Designing a minibinder against a putative bacterial CheA signal transduction histidine kinase

Target sequence (possibly a single domain of the protein): MGARSDLDSTFDYEIVDEFLEHYSMMVDSMDIMIIDLSKPNMYEQSIDELFRVFHNIKSASSYLKISQMAKLAAFVEDALENIRTNHSSANEETINWLLEISDMFNAWKNDLTLDKELSRIKFSLLKLPDLENN

Starting binder, 72 residues: MRRFTDEEIEAALDVLFNDGDDPETVNALYSEETLEALFEQAEEAADDAESRSDESFYRVVVRLLRRFLFGV

Backbone model:
């Protein structure tokens, strides 16, 4: 059974539909926020926006019991919290890692849209680069 | 004790991350004894890690195993 069908069988259609609309909007804007982390004049705003995006995904996916999504969002949220006080730009390794994270959340967006089983995580995403080394 | 290869730890992580809320699936592949041995090795690897990359990876493995084995 596909992931969308699983959600629809457990939760009200309106709740699932609202989640998917909001999730898609956050995921579609993710790459722009990530690239802006490389720009010193955008860094503070962009890190805060990204933190809120992953916090919101974690909360919504936890409620809907989308375990893989909640686990990865929590992992990314923790990593972003560790660098929020650094008021500088993100290094290239961090940008590349976050773009790979974005690709995973996009794959899950497509899985939900096509009612497929959620794609399995690439374990390399759990190998953090040096987030603070500029 | 038993020493697992990187490939075996990665395979266990894949199952625990993606299927960890389904104990029947996990236990069909791994005995409790094997999971306890994996947990001990992953804890040691996380504590001994020389890079942030390795530490973060093994900490996730430890977290998933702790939750599965002990409910915390």
């Amino acid at each position: 059974m596909g992931a969308r069908s699983d959600l629809d069988s457990t939760f009200d259609y309106e709740i699932v539909d609202e989640f998917l609309e909001h999730y898609s909007m956050m995921v579609d804007s993710m790459d722009i926020m990530i690239i802006d982390l490389s720009k010193p004049n955008m860094y503070e705003q962009s890190i805060d926006e990204l933190f809120r995006v992953f916090h919101n995904i974690k909360s919504a996916s936890s409620y809907l019991k989308i375990s893989q999504m909640a686990k990865l969002a929590a992992f990314v949220e923790d990593a972003l919290e560790n660098i929020r006080t650094n008021h500088s730009s993100a290094n290239e390794e961090t940008i590349n890692w976050l773009l790979e994270i974005s690709d995973m959340f996009n794959a899950w967006k497509n899985d939900l849209t096509l009612d497929k089983e959620l794609s399995r995580i690439k374990f390399s995403l759990l190998k953090l680069p040096d987030l603070e080394n500029n | 004790m038993r020493r697992f290869t990187d490939e075996e730890i990665e395979a266990a992580l894949d199952v625990l991350f993606n299927d960890g809320d389904d104990p029947e699936t996990v236990n069909a592949l791994y005995s409790e004894e094997t999971l306890e041995a994996l947990f001990e090795q992953a804890e040691e690897a996380a504590d001994d890690a020389e890079s942030r990359s390795d530490e973060s990876f093994y900490r996730v493995v430890v977290r998933l195993l702790r939750r599965f084995l002990f409910g915390v």

All structures here were predicted, and every binding outcome was computed from their interfaces rather than measured.

1. D14E+N18D+L64Q was predicted to diminish binding sharply relative to the starting design. In that design, binder D14 and N18 near each other on helix 1 engaged target R120, N18 also hydrogen-bonded with target Q68, and binder L64 on helix 4 rested against target K71. The candidate had no reliable pose, so the damage could not be traced to one edit.

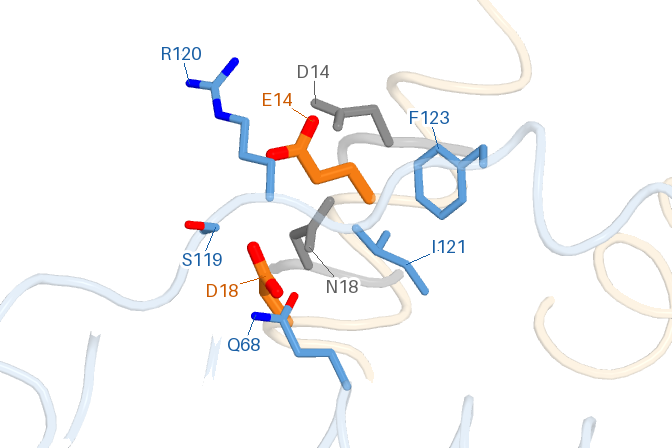
Binder edits D14E+N18D near target Q68, R120 and F123, with old side chains in gray, new ones in orange and target residues in blue. Dashes in these pictures mark polar contacts in a single prediction; the text goes by what most predictions agree on, which may be fewer bonds.

2. L13A was expected to be a much weaker binder than the start. Binder L13, on helix 1, had packed against target F123 and L126, and with alanine no dependable complex emerged. A methyl group probably could not fill the space that leucine occupied against this hydrophobic pair.

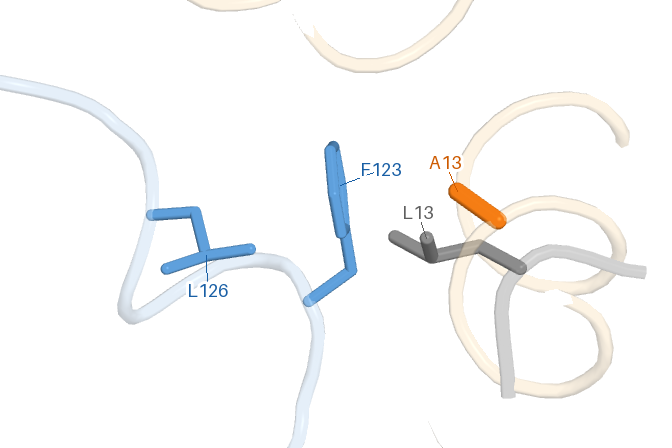
Binder edit L13A beside target F123 and L126.

3. T34D+R52I+S53G came out ahead in the prediction and became the current lead. On binder helix 4, R52 had only grazed the target, whereas I52 packed against target L128 and D130. G53 gave up serine's contact with target K127 but kept the backbone hydrogen bond to L128. Binder position 34 had no lasting contact in either form. Isoleucine against leucine was a plausible gain, though no edit was tested alone.

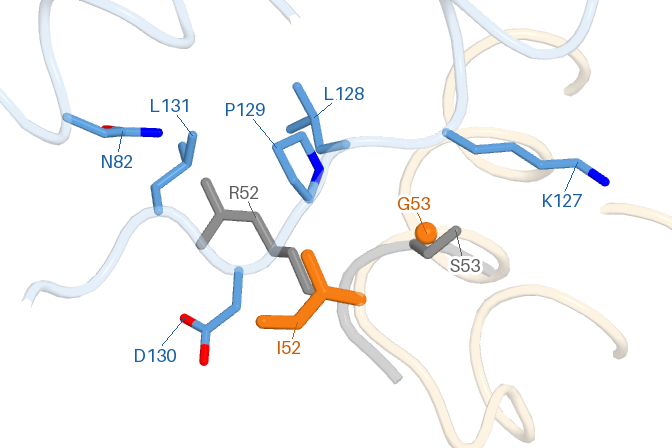
Binder edits R52I+S53G along target K127, L128, P129 and D130.

4. E10K+L16A+I52F underperformed the current lead badly in silico. Binder E10 had leaned on target F123, L16 had brushed target K71, and I52 had met target L128 and D130. The candidate reversed a charge, shortened one side chain and enlarged another, but without a credible pose their effects could not be separated.

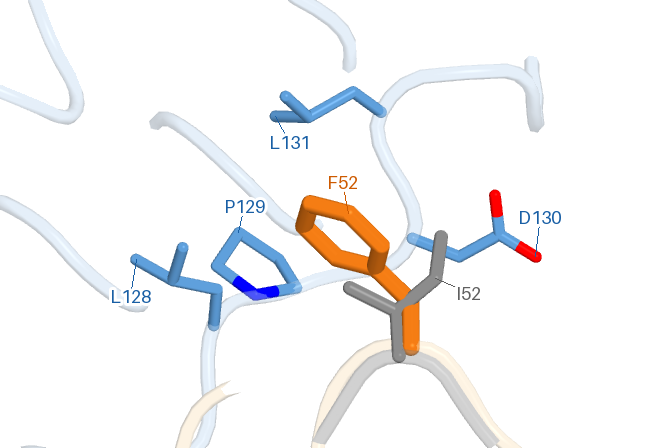
Binder edit I52F near target L128, P129, D130 and L131.

5. E10S+N18H+F57H fell far behind in the prediction. Binder H18 added contacts with target Q68 and F123 and a hydrogen bond to target R120. However, binder S10 and H57 both lost the packing their predecessors had made on F123. Poorer coverage of that ring may have mattered, although binder F17 now reached it too, so the contacts gave no clear explanation.

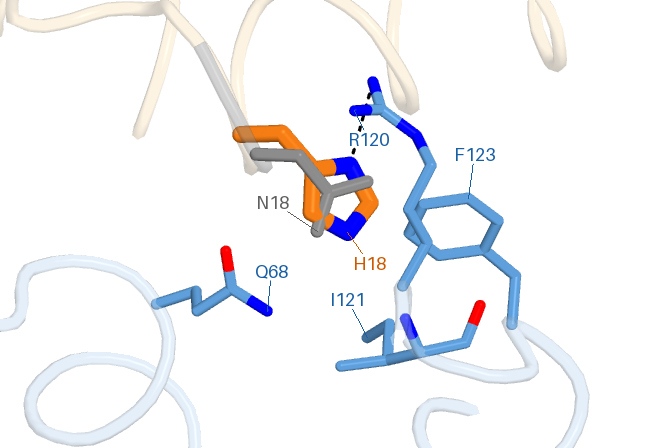
Binder edit N18H among target Q68, R120, I121 and F123.

6. F57Q alone was predicted to diminish binding. Binder F57, on helix 4, had packed against target F123 and K127 and shared a backbone hydrogen bond with L126. Q57 instead hydrogen-bonded to the F123 backbone and touched L126 and K127, while binder D54 gained a salt bridge to K127. These polar gains apparently did not pay for placing an amide on a largely nonpolar surface.

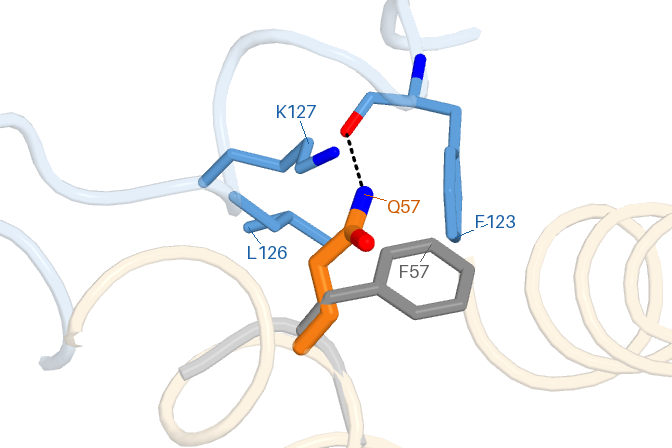
Binder edit F57Q beside target F123, L126 and K127.

7. F17M+I52E+L64F was expected to be a far weaker binder. The ring of binder F17 had sat among target Q68, K71, L72, I121 and L126, a site that flexible methionine might fill less well. The candidate also put a charge where binder I52 had met target L128 and D130, and added bulk at binder position 64, beside target K71. No trustworthy pose was available to distinguish these possibilities.

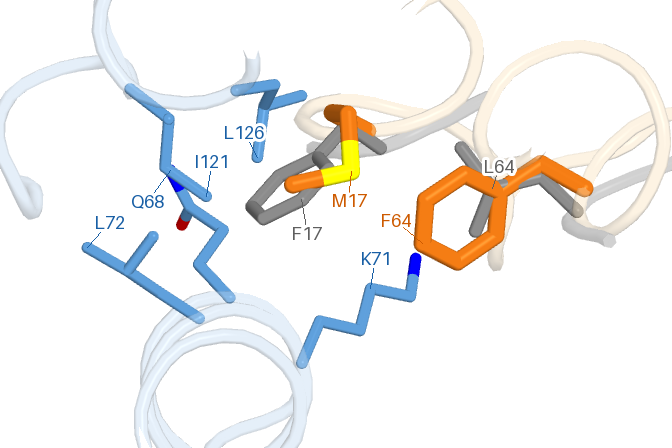
Binder edits F17M+L64F near target Q68, K71, L72, I121 and L126.

8. D14E alone outperformed the current lead in silico and replaced it. Binder D14 had formed a salt bridge with target R120. E14 instead packed against target K122 and F123 and hydrogen-bonded to the F123 backbone, while binder I52 gained contact with target L131. The extra methylene probably let the carboxylate reach this backbone site. In hindsight, candidate 1 more likely suffered from its other edits or from the combination.

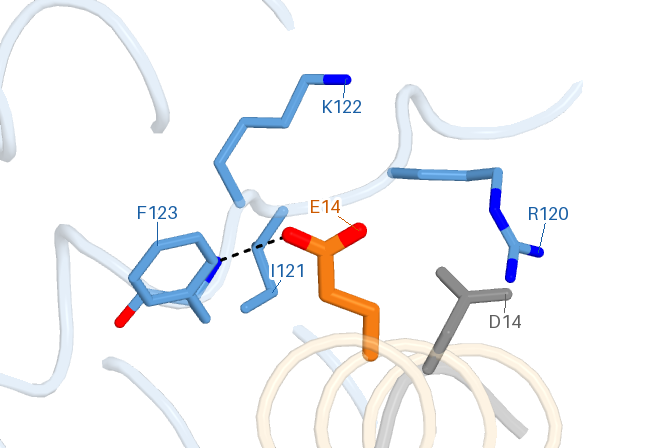
Binder edit D14E beside target R120, I121, K122 and F123.

9. D48G+F57V+R67E was predicted to boost binding, and all three edits were carried into the current lead. Binder positions 48 and 67 had no persistent target contact before or after. Binder V57 kept the packing on target K127 but lost phenylalanine's contacts with F123 and L126, and binder I52 left target L131. The contacts did not explain the gain, but an aromatic ring at position 57 was evidently dispensable in this combination.

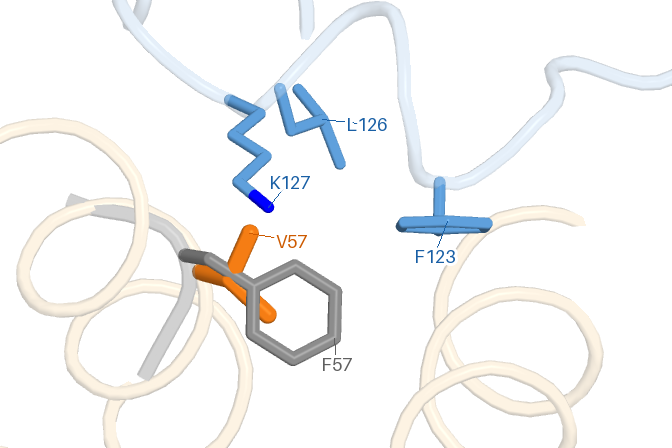
Binder edit F57V near target F123, L126 and K127.

10. With D19S alone, the candidate came out far behind in the prediction. Binder D19, on helix 1, had formed a salt bridge with target R120, whereas short, neutral serine held no contact. Binder E14 switched to R120, abandoning target K122 and its hydrogen bond to the F123 backbone, and binder N18 stopped packing on R120. This suggested that D19 both paired with the arginine and left E14 free for its other site.

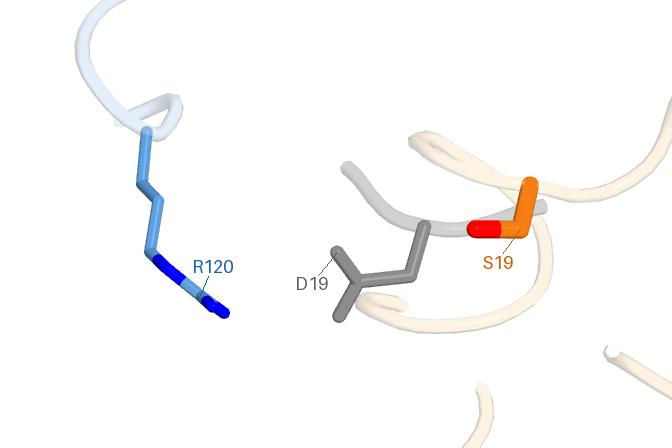
Binder edit D19S beside target R120.

11. D19S+F39L+I52P also underperformed by a wide margin in silico. Binder position 19 again lost target R120, and binder E14 again left K122 and the F123 backbone for that arginine. Binder P52 touched target P129 and D130 instead of L128, while position 39, on helix 3, stayed clear of the target. Given candidate 10, D19S was probably enough to account for the decline.

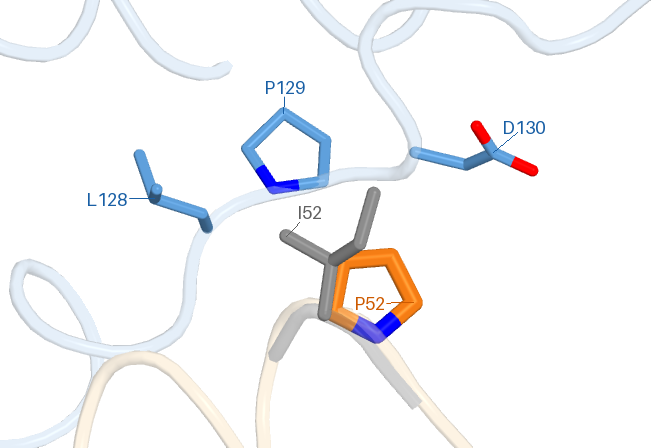
Binder edit I52P near target L128, P129 and D130.

12. F17W+N18D+D19E was expected to be a weaker binder than the current lead. Binder W17 kept phenylalanine's contacts and reached target F123. D18 formed a salt bridge with target R120 but lost asparagine's hydrogen bonds to Q68 and the I121 backbone, and E19 made no stable contact. Binder E14 turned to R120 once more, and E10 left F123. Negative charge near the arginine seemed insufficient unless suitably placed.

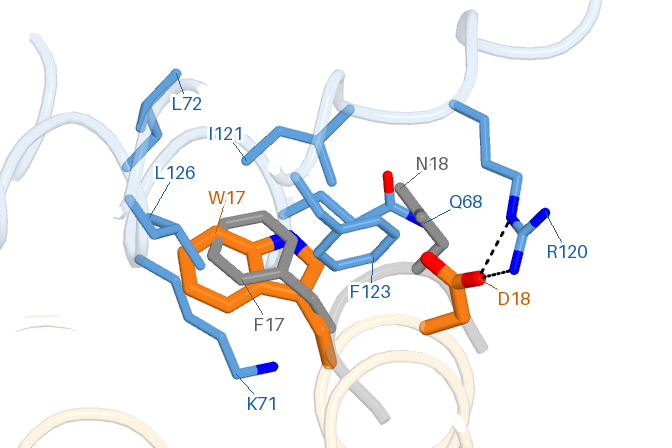
Binder edits F17W+N18D among target Q68, K71, L72, R120, I121 and F123.

13. The prediction put F17Y+S56E+V57A far behind. Binder Y17 hydrogen-bonded to the backbones of target Q68 and L72 but no longer packed on L72. On helix 4, binder S56 had packed on target F75 and L128 and hydrogen-bonded to the L126 and L128 backbones; E56 retained only the L128 packing. Binder A57 moved from target K127 to F123, and I52 left L128. Losing the serine's bonds was a plausible cause, though it was not isolated.

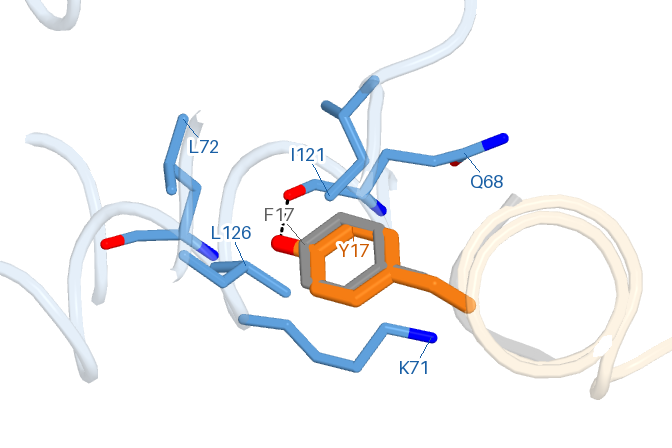
Binder edit F17Y among target Q68, K71, L72, I121 and L126.

14. E10I+F17W+S56V was predicted to diminish binding greatly. Binder I10 still met target F123, and W17 stayed in its pocket, trading a hydrogen bond with target K71 for one to the Q68 backbone. Binder V56 preserved the packing on target F75 and L128 but, lacking a hydroxyl, lost the hydrogen bonds to the target backbone. Binder E14 and I52 also lost packing. As in candidate 13, the serine's bonds may have mattered, but position 17 had changed too.

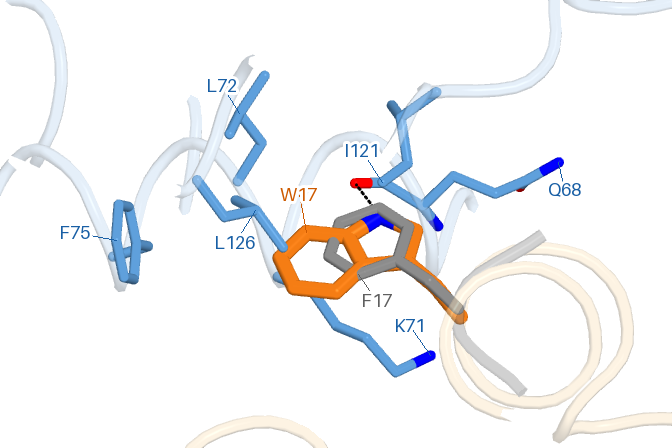
Binder edit F17W among target Q68, K71, L72, F75, I121 and L126.

15. E10D+F17Y+S56K trailed the current lead by a long way in silico. It shortened binder E10 beside target F123, added a hydroxyl to the binder ring near target L72, and put a long cation where binder S56 had bonded to the target backbone. No convincing pose resulted, so the cause remained unresolved.

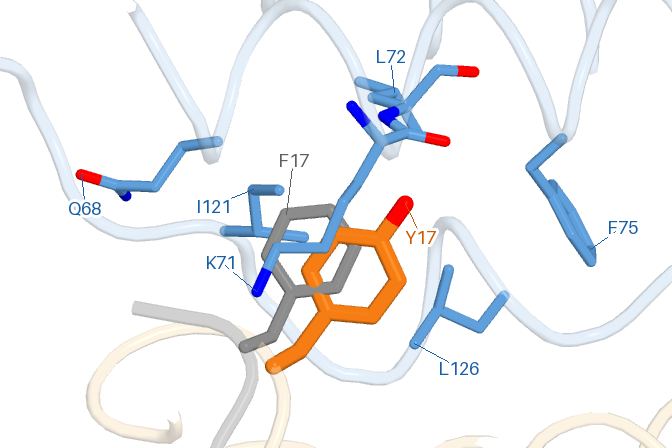
Binder edit F17Y near target Q68, K71, L72, F75, I121 and L126.

16. L13M+E14W+D21H was expected to bind much more weakly. Binder L13 had covered target F123 and L126, E14 had hydrogen-bonded to the F123 backbone, and D21, in the loop after helix 1, had hydrogen-bonded to target S67. Tryptophan could not accept a hydrogen bond as glutamate does, but the complex was too uncertain to single out that edit.

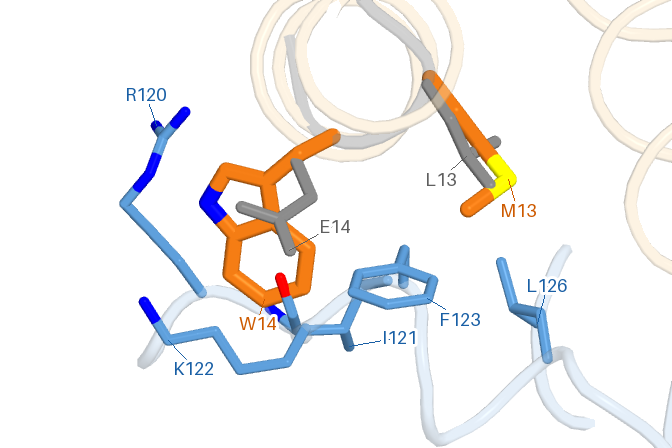
Binder edits E14W+L13M, laid onto the earlier design's pose, near target R120, K122, F123 and L126.

17. I52P left predicted binding essentially unchanged, and the current lead was kept. Binder I52 had packed on target L128, whereas P52 lay against target D130. The position seemed to tolerate this exchange of partners, which supported D19S as the main problem in candidate 11 and cautioned against crediting isoleucine's L128 contact for candidate 3.

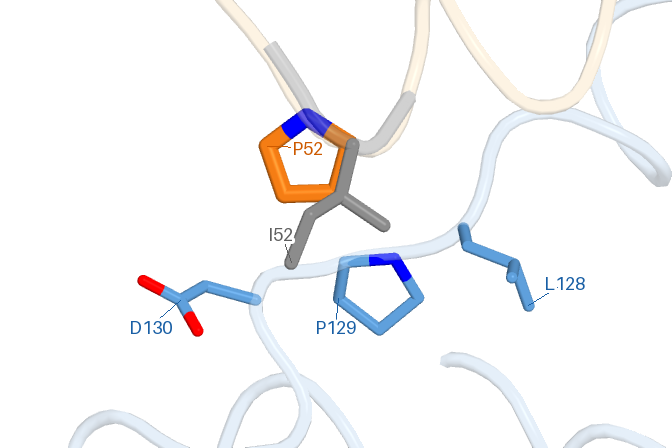
Binder edit I52P beside target L128, P129 and D130.

18. E10K+L16K+D21W substantially underperformed in silico. Binder K10 still packed on target F123, and K16 made a backbone hydrogen bond with target K71, but W21 lost aspartate's bond to target S67. Binder F17 shifted toward target F75, losing Q68 and its hydrogen bond with K71, and I52 left target L128. Added positive charge near the target's lysines and the missing S67 bond may both have contributed.

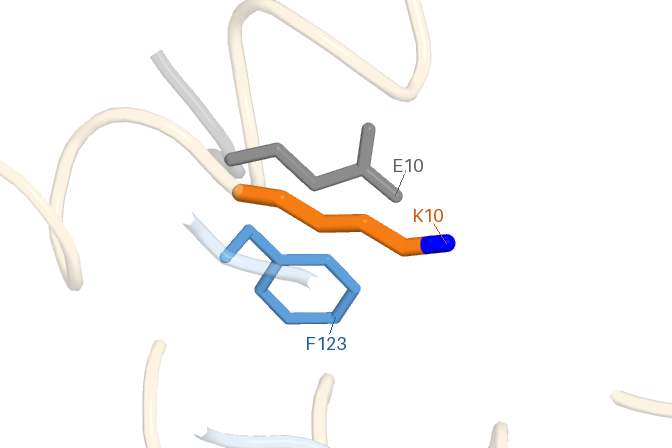
Binder edit E10K beside target F123.

The best design overall was candidate 9, carrying D14E+T34D+D48G+R52I+S53G+F57V+R67E. It had a confidently modelled interface and was expected to be a far stronger binder than the start.

Final sequence: MRRFTDEEIEAALEVLFNDGDDPETVNALYSEEDLEALFEQAEEAADGAESIGDESVYRVVVRLLREFLFGV

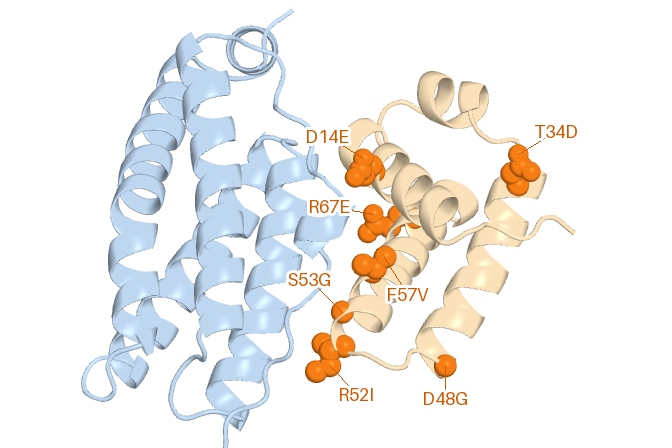
The whole final complex, with the target in pale blue, the binder in pale orange and side chains that differ from the start as orange spheres.

The predictions favored a binder that gripped this target with helices 1 and 4. On helix 1, single edits gave the clearest guidance: leucine at 13 against target F123 and L126, glutamate at 14 reaching the F123 backbone, and aspartate at 19 paired with target R120. Phenylalanine at 17 filled the site formed by target Q68, K71, L72, I121 and L126. Binder E10, N18 and D21 added contacts with target F123, with Q68 and I121, and with S67, respectively. Replacements at these last four positions were tried only in combinations, all of which fell behind.

On helix 4, the predictions favored a small hydroxyl side chain at 56 to bond with the backbone of target L126 and L128, although this too rested on combined edits. Nonpolar residues suited positions 57, 60 and 64, against target K127, F75 and K71, and binder D54 supplied a salt bridge to K127. Position 52 accepted isoleucine or proline.

The predictions argued against shrinking binder L13 to alanine, removing the charge at 19, or putting glutamine at 57. They also gave no reason to trade an established contact for new ones, since several candidates gained hydrogen bonds or salt bridges and still came out behind.